# Varying a nanobody against the FDX-ACB domain

The target was the FDX-ACB domain of human mitochondrial phenylalanine--tRNA ligase.

Target sequence: SKYPAVINDISFWLPSENYAENDFYDLVRTIGGDLVEKVDLIDKFVHPKTHKTSHCYRITYRHMERTLSQREVRHIHQALQEAAVQLLGVEGR

Starting nanobody, numbered sequentially along the chain: QLQLVESGGGLVQAGGSMRLSCAASRNISRYPVGWHRQAPGKQRELVAKILVTGINYADSVKGRFTISRDNTKNTVYLQMNSLKVEDTAVYYCAALEISSGEIYWGQGTQVTVSS

Predicted structure:
Amino acid sequence: SKYPAVINDISFWLPSENYAENDFYDLVRTIGGDLVEKVDLIDKFVHPKTHKTSHCYRITYRHMERTLSQREVRHIHQALQEAAVQLLGVEGR
Amino acid sequence: QLQLVESGGGLVQAGGSMRLSCAASRNISRYPVGWHRQAPGKQRELVAKILVTGINYADSVKGRFTISRDNTKNTVYLQMNSLKVEDTAVYYCAALEISSGEIYWGQGTQVTVSS
């Protein structure tokens, strides 16, 4: 695409058990649809005191036929953050 | 607006079974859906979820609870077996509406497990 990408990161603490990366990728596909070019897991961190695991994903948003507005990307990204908390049991970081 | 209505709650003895229903006002066959519960004085917790990629349960209910959906009735179920007093809570369903990215909640149904 000749149109610019919009890159947004999302970080969260994993639930103690039963987290699957594919569930997150499914939420990204469901909410972002064709506007999501790719999703990269860019960081994993284990907190030394709590032993909680944090993941950070980088989401590249791009439209094939126009420039995405900041408002529509912000809306999609916020919806994804909320869905991850409510449906995957993660804790926002 | 998507409306969700939980039903099936009530009083049950420990060791018993109960099935909760979450009826949707329209087709939710592809929507991610979760069952949550909130016990008195505790934070709301996710106990079961159903996505197109699969089904997962909280460890506290794994092996005892089963989530399923009937797409012909726009309904998601939570079958609860081997109930314990600690399962006492208000149970809520939540669904992610694909087109808006918004999460809709039912008003909840009380489940009380007596010893």

All structures and binding outcomes here were computed predictions, not laboratory measurements.

## Design 1: I103M

Binder Ile103, in CDR3, lay against target Glu82, Ala83 and Gln86. With I103M, the predicted association improved, and this became the parent sequence. Methionine traded Glu82 for target Leu87, suggesting that its flexible chain reached more of the helix's nonpolar surface.

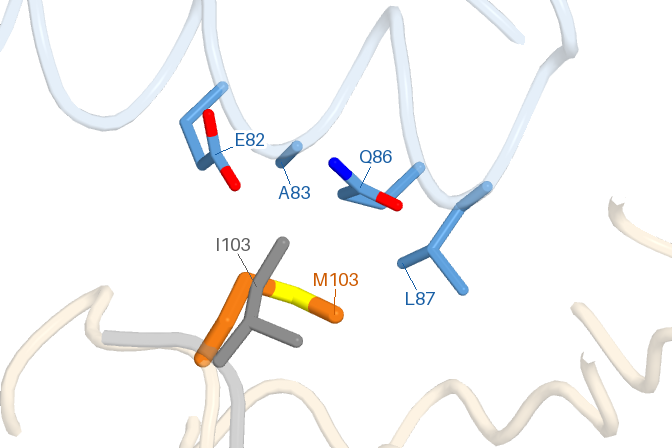
I103M, with the old side chain gray, the new one orange, and target Glu82, Ala83, Gln86 and Leu87 blue. The close-ups each come from a single predicted structure, whose polar contacts are dashed; the text goes by what most predictions agree on, which may be fewer bonds.

## Design 2: N56T

Asn56, in CDR2, touched target Asn18. The N56T variant was predicted to bind better and was kept. Threonine preserved that contact, while binder Lys49 exchanged a hydrogen bond to the target backbone for a salt bridge with target Asp23, so the benefit may have been indirect.

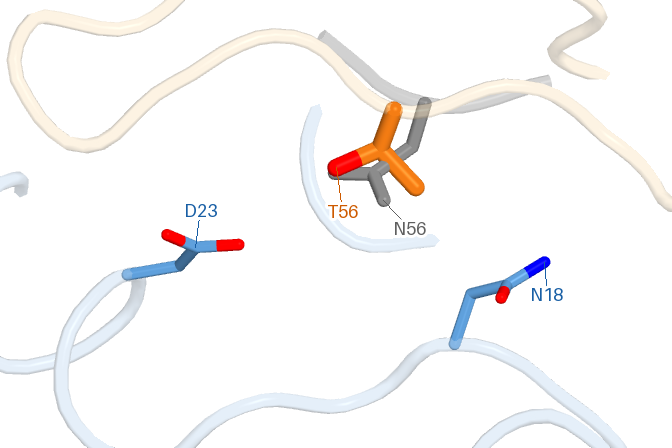
N56T beside target Asn18 and Asp23.

## Design 3: Y31S, E97D and M103I

Tyr31 in CDR1 and Glu97 in CDR3 had no stable contacts, while binder Met103 touched target Ala83, Gln86 and Leu87. Relative to the parent sequence, these changes raised predicted affinity and were carried forward. Isoleucine recovered target Glu82, and binder Pro32 regained target Leu27. No single change could be credited.

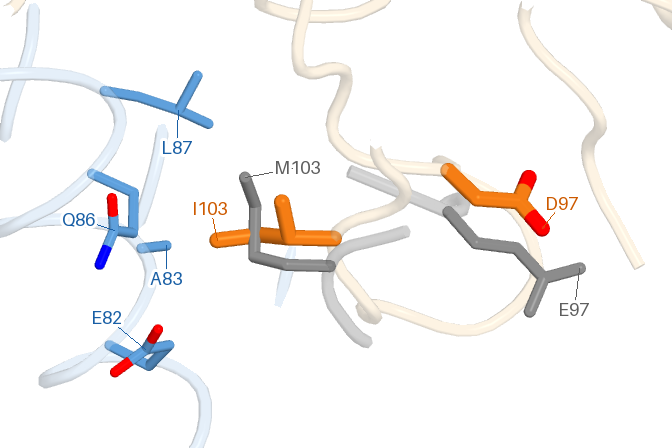
M103I and E97D, with target Glu82, Ala83, Gln86 and Leu87.

## Design 4: G54T

Gly54, in CDR2, only grazed target Asp23. With G54T, the modelled association deteriorated sharply, and the parent sequence stayed. Threonine hydrogen-bonded to Asp23, but the binder lost some packing against target Asn22, Gln86 and Leu87. Replacing glycine in this version of the loop may have shifted the binder.

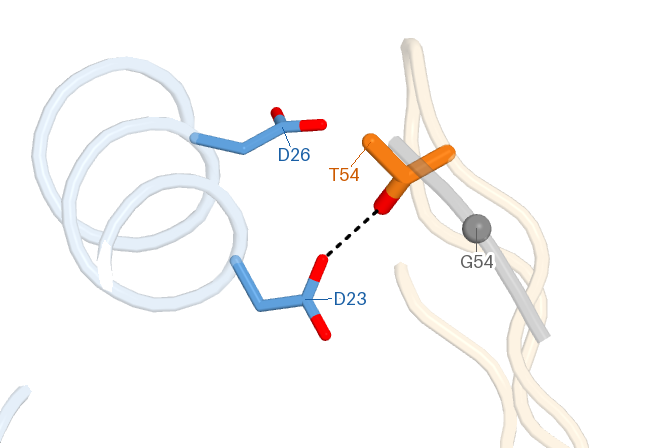
G54T beside target Asp23 and Asp26.

## Design 5: T53N

Thr53, in CDR2, hydrogen-bonded to target Asp23 and rested against Asn22 and Asp26. The T53N variant was predicted to bind worse and was dropped. Asparagine engaged only Asp26, through packing and a backbone hydrogen bond. Contacts lost elsewhere, at target Gln86, Leu87 and Leu88, may have contributed.

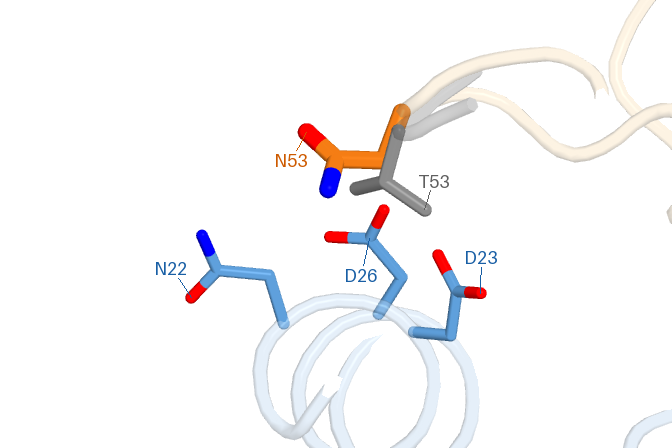
T53N beside target Asn22, Asp23 and Asp26.

## Design 6: I103Y

Binder Ile103 sat against target Glu82, Ala83 and Gln86. Compared with the parent sequence, I103Y lowered predicted affinity and was discarded. Tyrosine reached target Leu87 but left Ala83, and binder His36 lost its hydrogen bond to the Gln86 backbone. The ring was perhaps too bulky here.

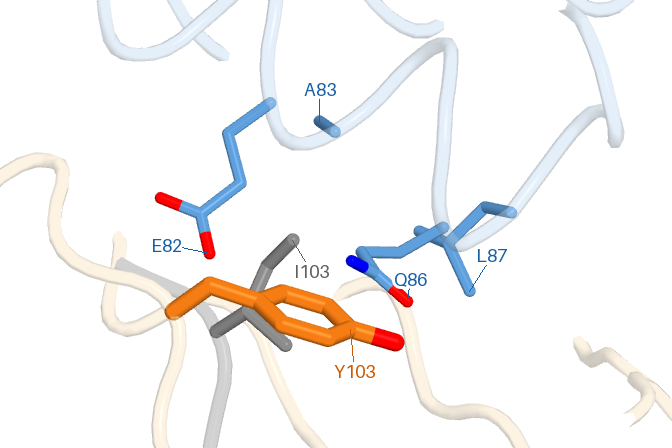
I103Y beside target Glu82, Ala83, Gln86 and Leu87.

## Design 7: T53L, I98L and I103M

Binder Thr53 contacted target Asn22, Asp23 and Asp26; in CDR3, Ile98 touched target Thr30, and Ile103 touched target Glu82, Ala83 and Gln86. With all three changes, the predicted association improved, giving a new parent sequence.

Leu53 lay against target Asp26 and made a backbone hydrogen bond to it, Leu98 kept Thr30, and Met103 added target Leu87. The wider nonpolar contact may have helped, as in design 1, but the contributions could not be separated.

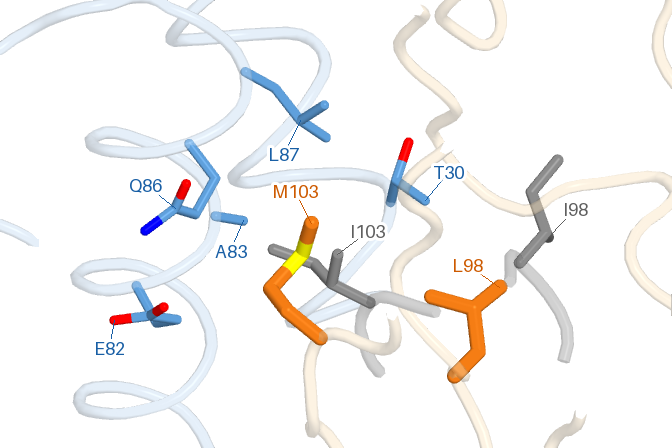
I103M and I98L, with target Thr30, Ala83, Gln86 and Leu87.

## Design 8: G54T and G101L

Binder Gly54 brushed target Asp26, and Gly101, in CDR3, scarcely reached target His75 and Ala79. The double variant was predicted to bind slightly better and was kept.

Thr54 hydrogen-bonded to target Asp23 and Asp26, while Leu101 settled against target Ile31, His75, Ile76 and Ala79. G54T alone had fared badly in design 4, so either its new surroundings suited it or leucine's largely nonpolar contacts outweighed its cost.

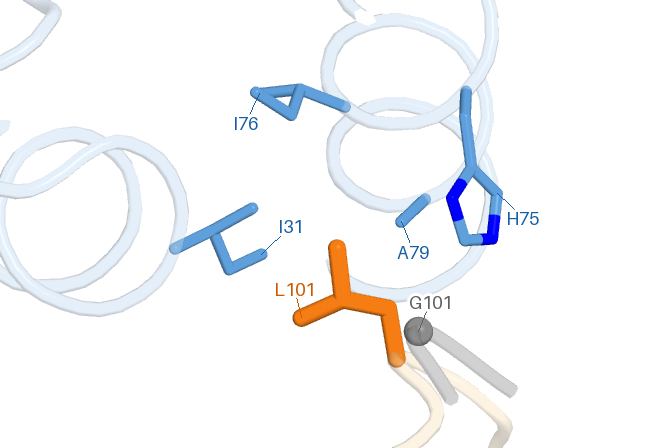
G101L beside target Ile31, His75, Ile76 and Ala79.

## Design 9: V52E

Val52, in CDR2, touched target Thr30 and made a backbone hydrogen bond to Asp26. Against the parent sequence, V52E raised predicted affinity slightly and was adopted. Glutamate kept the backbone bond and added a hydrogen bond to Thr30, which perhaps outweighed repulsion from the nearby Asp26.

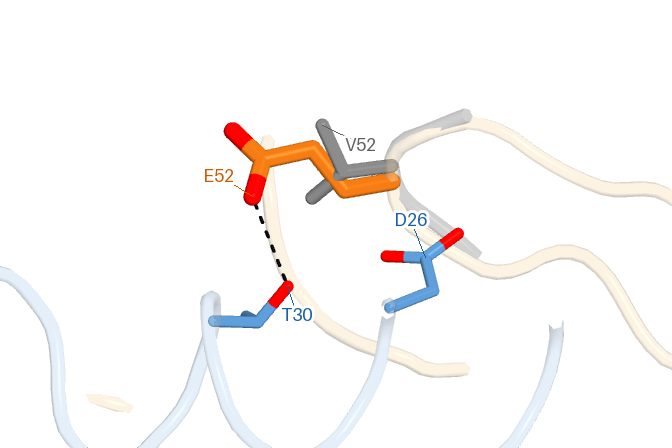
V52E beside target Asp26 and Thr30.

## Design 10: T56H and Y57H

In CDR2, Thr56 now hydrogen-bonded to target Asp23, and Tyr57 skimmed target Asn18. With both changes, the predicted association held, and the parent sequence stayed. The histidines reproduced those contacts, which probably explained the similar result.

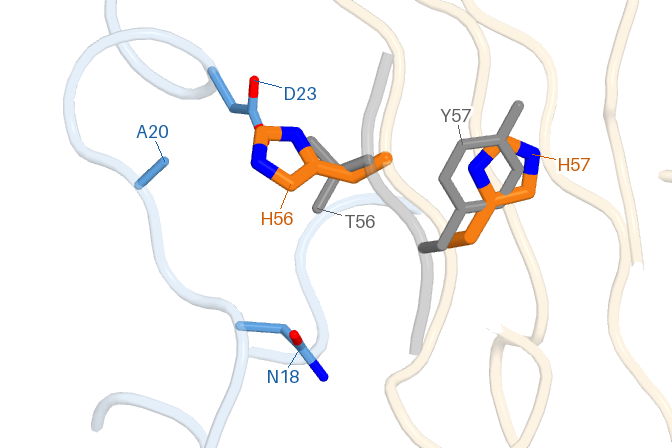
T56H and Y57H, with target Asn18, Ala20 and Asp23.

## Design 11: L51Y

Leu51, in CDR2, rested against target Asp23 and Asp26. The L51Y variant was predicted to bind far worse and was dropped. Tyrosine replaced that packing with a hydrogen bond to the Asp23 backbone, and binder Pro32 and Lys49 also lost contacts. The ring probably did not fit where leucine had.

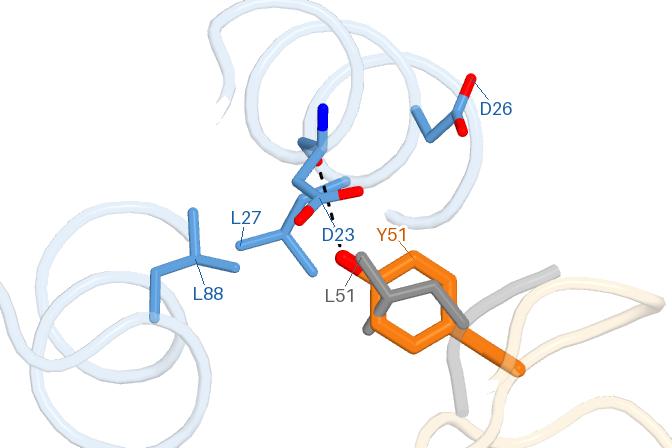
L51Y beside target Asp23, Asp26, Leu27 and Leu88.

## Design 12: L96F and M103F

In CDR3, Leu96 touched target Ile31, and Met103 spanned target Glu82, Ala83, Gln86 and Leu87. Relative to the parent sequence, the pair lowered predicted affinity and was rejected. The rings kept those contacts and Phe96 added target Ala79, but binder His36 and Thr54 each lost a hydrogen bond. Extra bulk at either position may have displaced them.

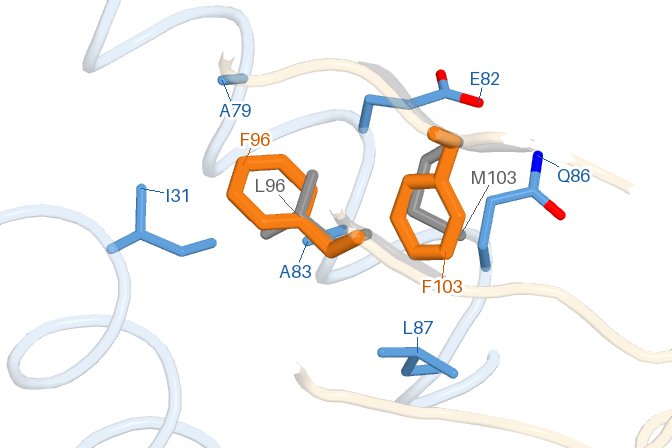
L96F and M103F, with target Ile31, Ala79, Ala83 and Gln86.

## Design 13: A58Y

Ala58, in CDR2, made only glancing contact with target Glu17 and Asn18. With A58Y, the modelled association was about the same, so the change was not kept. Tyrosine packed against and hydrogen-bonded to Glu17, suggesting that extra contact with this target loop was worth little.

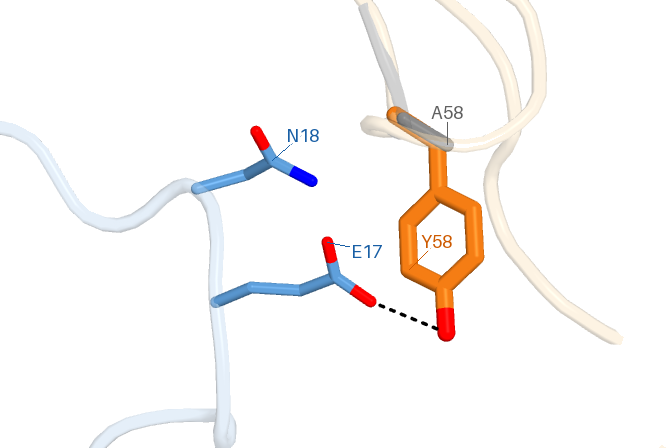
A58Y beside target Glu17 and Asn18.

## Design 14: L53R and T54S

Binder Leu53 lay against target Asp26, and Thr54 hydrogen-bonded to target Asp23 and Asp26. This variant brought no predicted gain or loss and was set aside. Arg53 added a salt bridge to Asp26, while Ser54 bonded only to Asp23, so the effects may have cancelled.

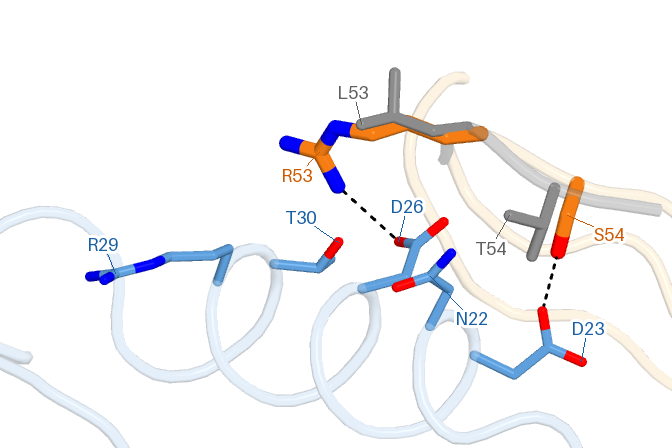
L53R and T54S, with target Asp23, Asp26 and Arg29.

## Design 15: T54Y, Y57S and S100Y

Binder Thr54 bonded to target Asp23 and Asp26, Tyr57 grazed target Asn18, and Ser100, in CDR3, grazed target His75. Together, the changes kept predicted affinity near that of the parent sequence, which stayed.

Tyr54 lost threonine's side-chain hydrogen bonds but leaned on target Asn22 and Asp26. Ser57 remained marginal, and the Tyr100 backbone bonded to His75. Gains and losses apparently balanced.

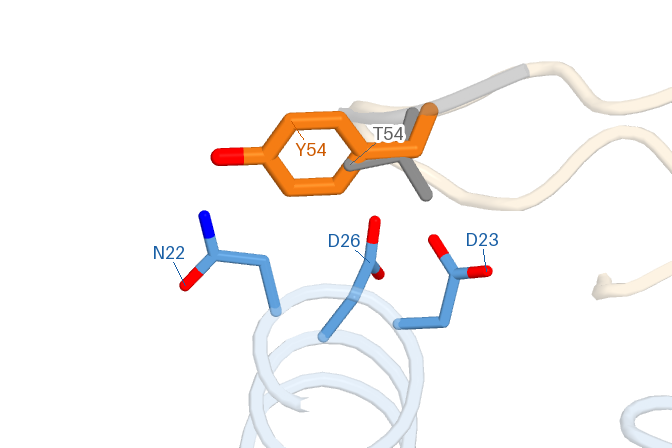
T54Y beside target Asn22, Asp23 and Asp26.

## Design 16: K49M and T54K

Lys49, in CDR2, formed a salt bridge with target Asp23 and touched Leu87 and Leu88; binder Thr54 bonded to target Asp23 and Asp26. With both changes, the predicted association deteriorated, and neither was kept.

Met49 lost the salt bridge and the Leu87 contact, while Lys54 formed salt bridges with both aspartates. The placement of the positive charge may have mattered, though neither change was tested alone.

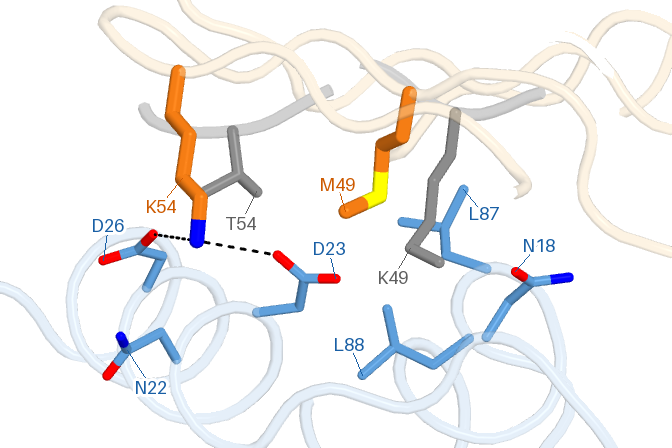
K49M and T54K, with target Asp23, Asp26, Leu87 and Leu88.

## The best design

Design 9 ranked highest, with predicted binding far better than the start. It carried Y31S, V52E, T53L, G54T, N56T, E97D, I98L, G101L and I103M.

Final sequence: QLQLVESGGGLVQAGGSMRLSCAASRNISRSPVGWHRQAPGKQRELVAKILELTITYADSVKGRFTISRDNTKNTVYLQMNSLKVEDTAVYYCAALDLSSLEMYWGQGTQVTVSS

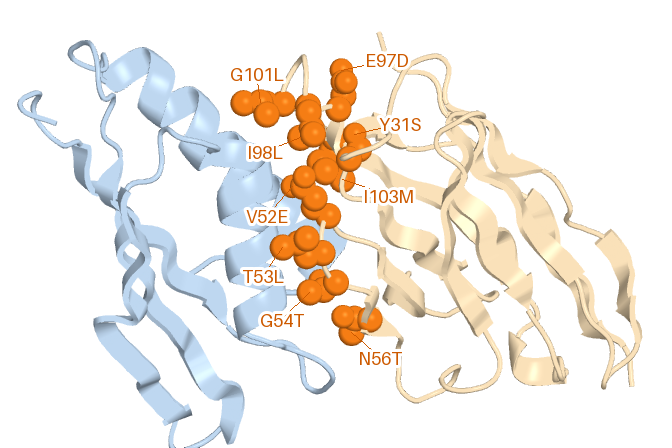
The final complex, with the target pale blue, the binder pale orange, and side chains differing from the start as orange spheres.

## What this target wants from a binder

The predictions favored nonpolar, nonaromatic CDR3 side chains against the target helices: Leu96 on target Ile31, Leu98 on target Thr30, Leu101 on target Ile76 and Ala79, and Met103 on target Ala83 and Leu87. Support for Leu98 and Leu101 came only from combined changes.

Around target Asp23 and Asp26, they favored a CDR2 with a positive charge at 49, leucine at 51, backbone hydrogen bonds from 52 and 53, and hydrogen-bonding side chains at 54 and 56, although Thr54 succeeded only in combination. Binder Glu52, reaching target Thr30, helped slightly, while positions 57 and 58 tolerated the changes tried.

They disfavored tyrosine at binder position 51 or 103, paired phenylalanines at 96 and 103, asparagine at 53, and moving the lysine from 49 to 54. Several of those variants gained contacts while disturbing others, so the predictions favored preserving existing ones, including the hydrogen bond from framework His36 to the backbone of target Gln86.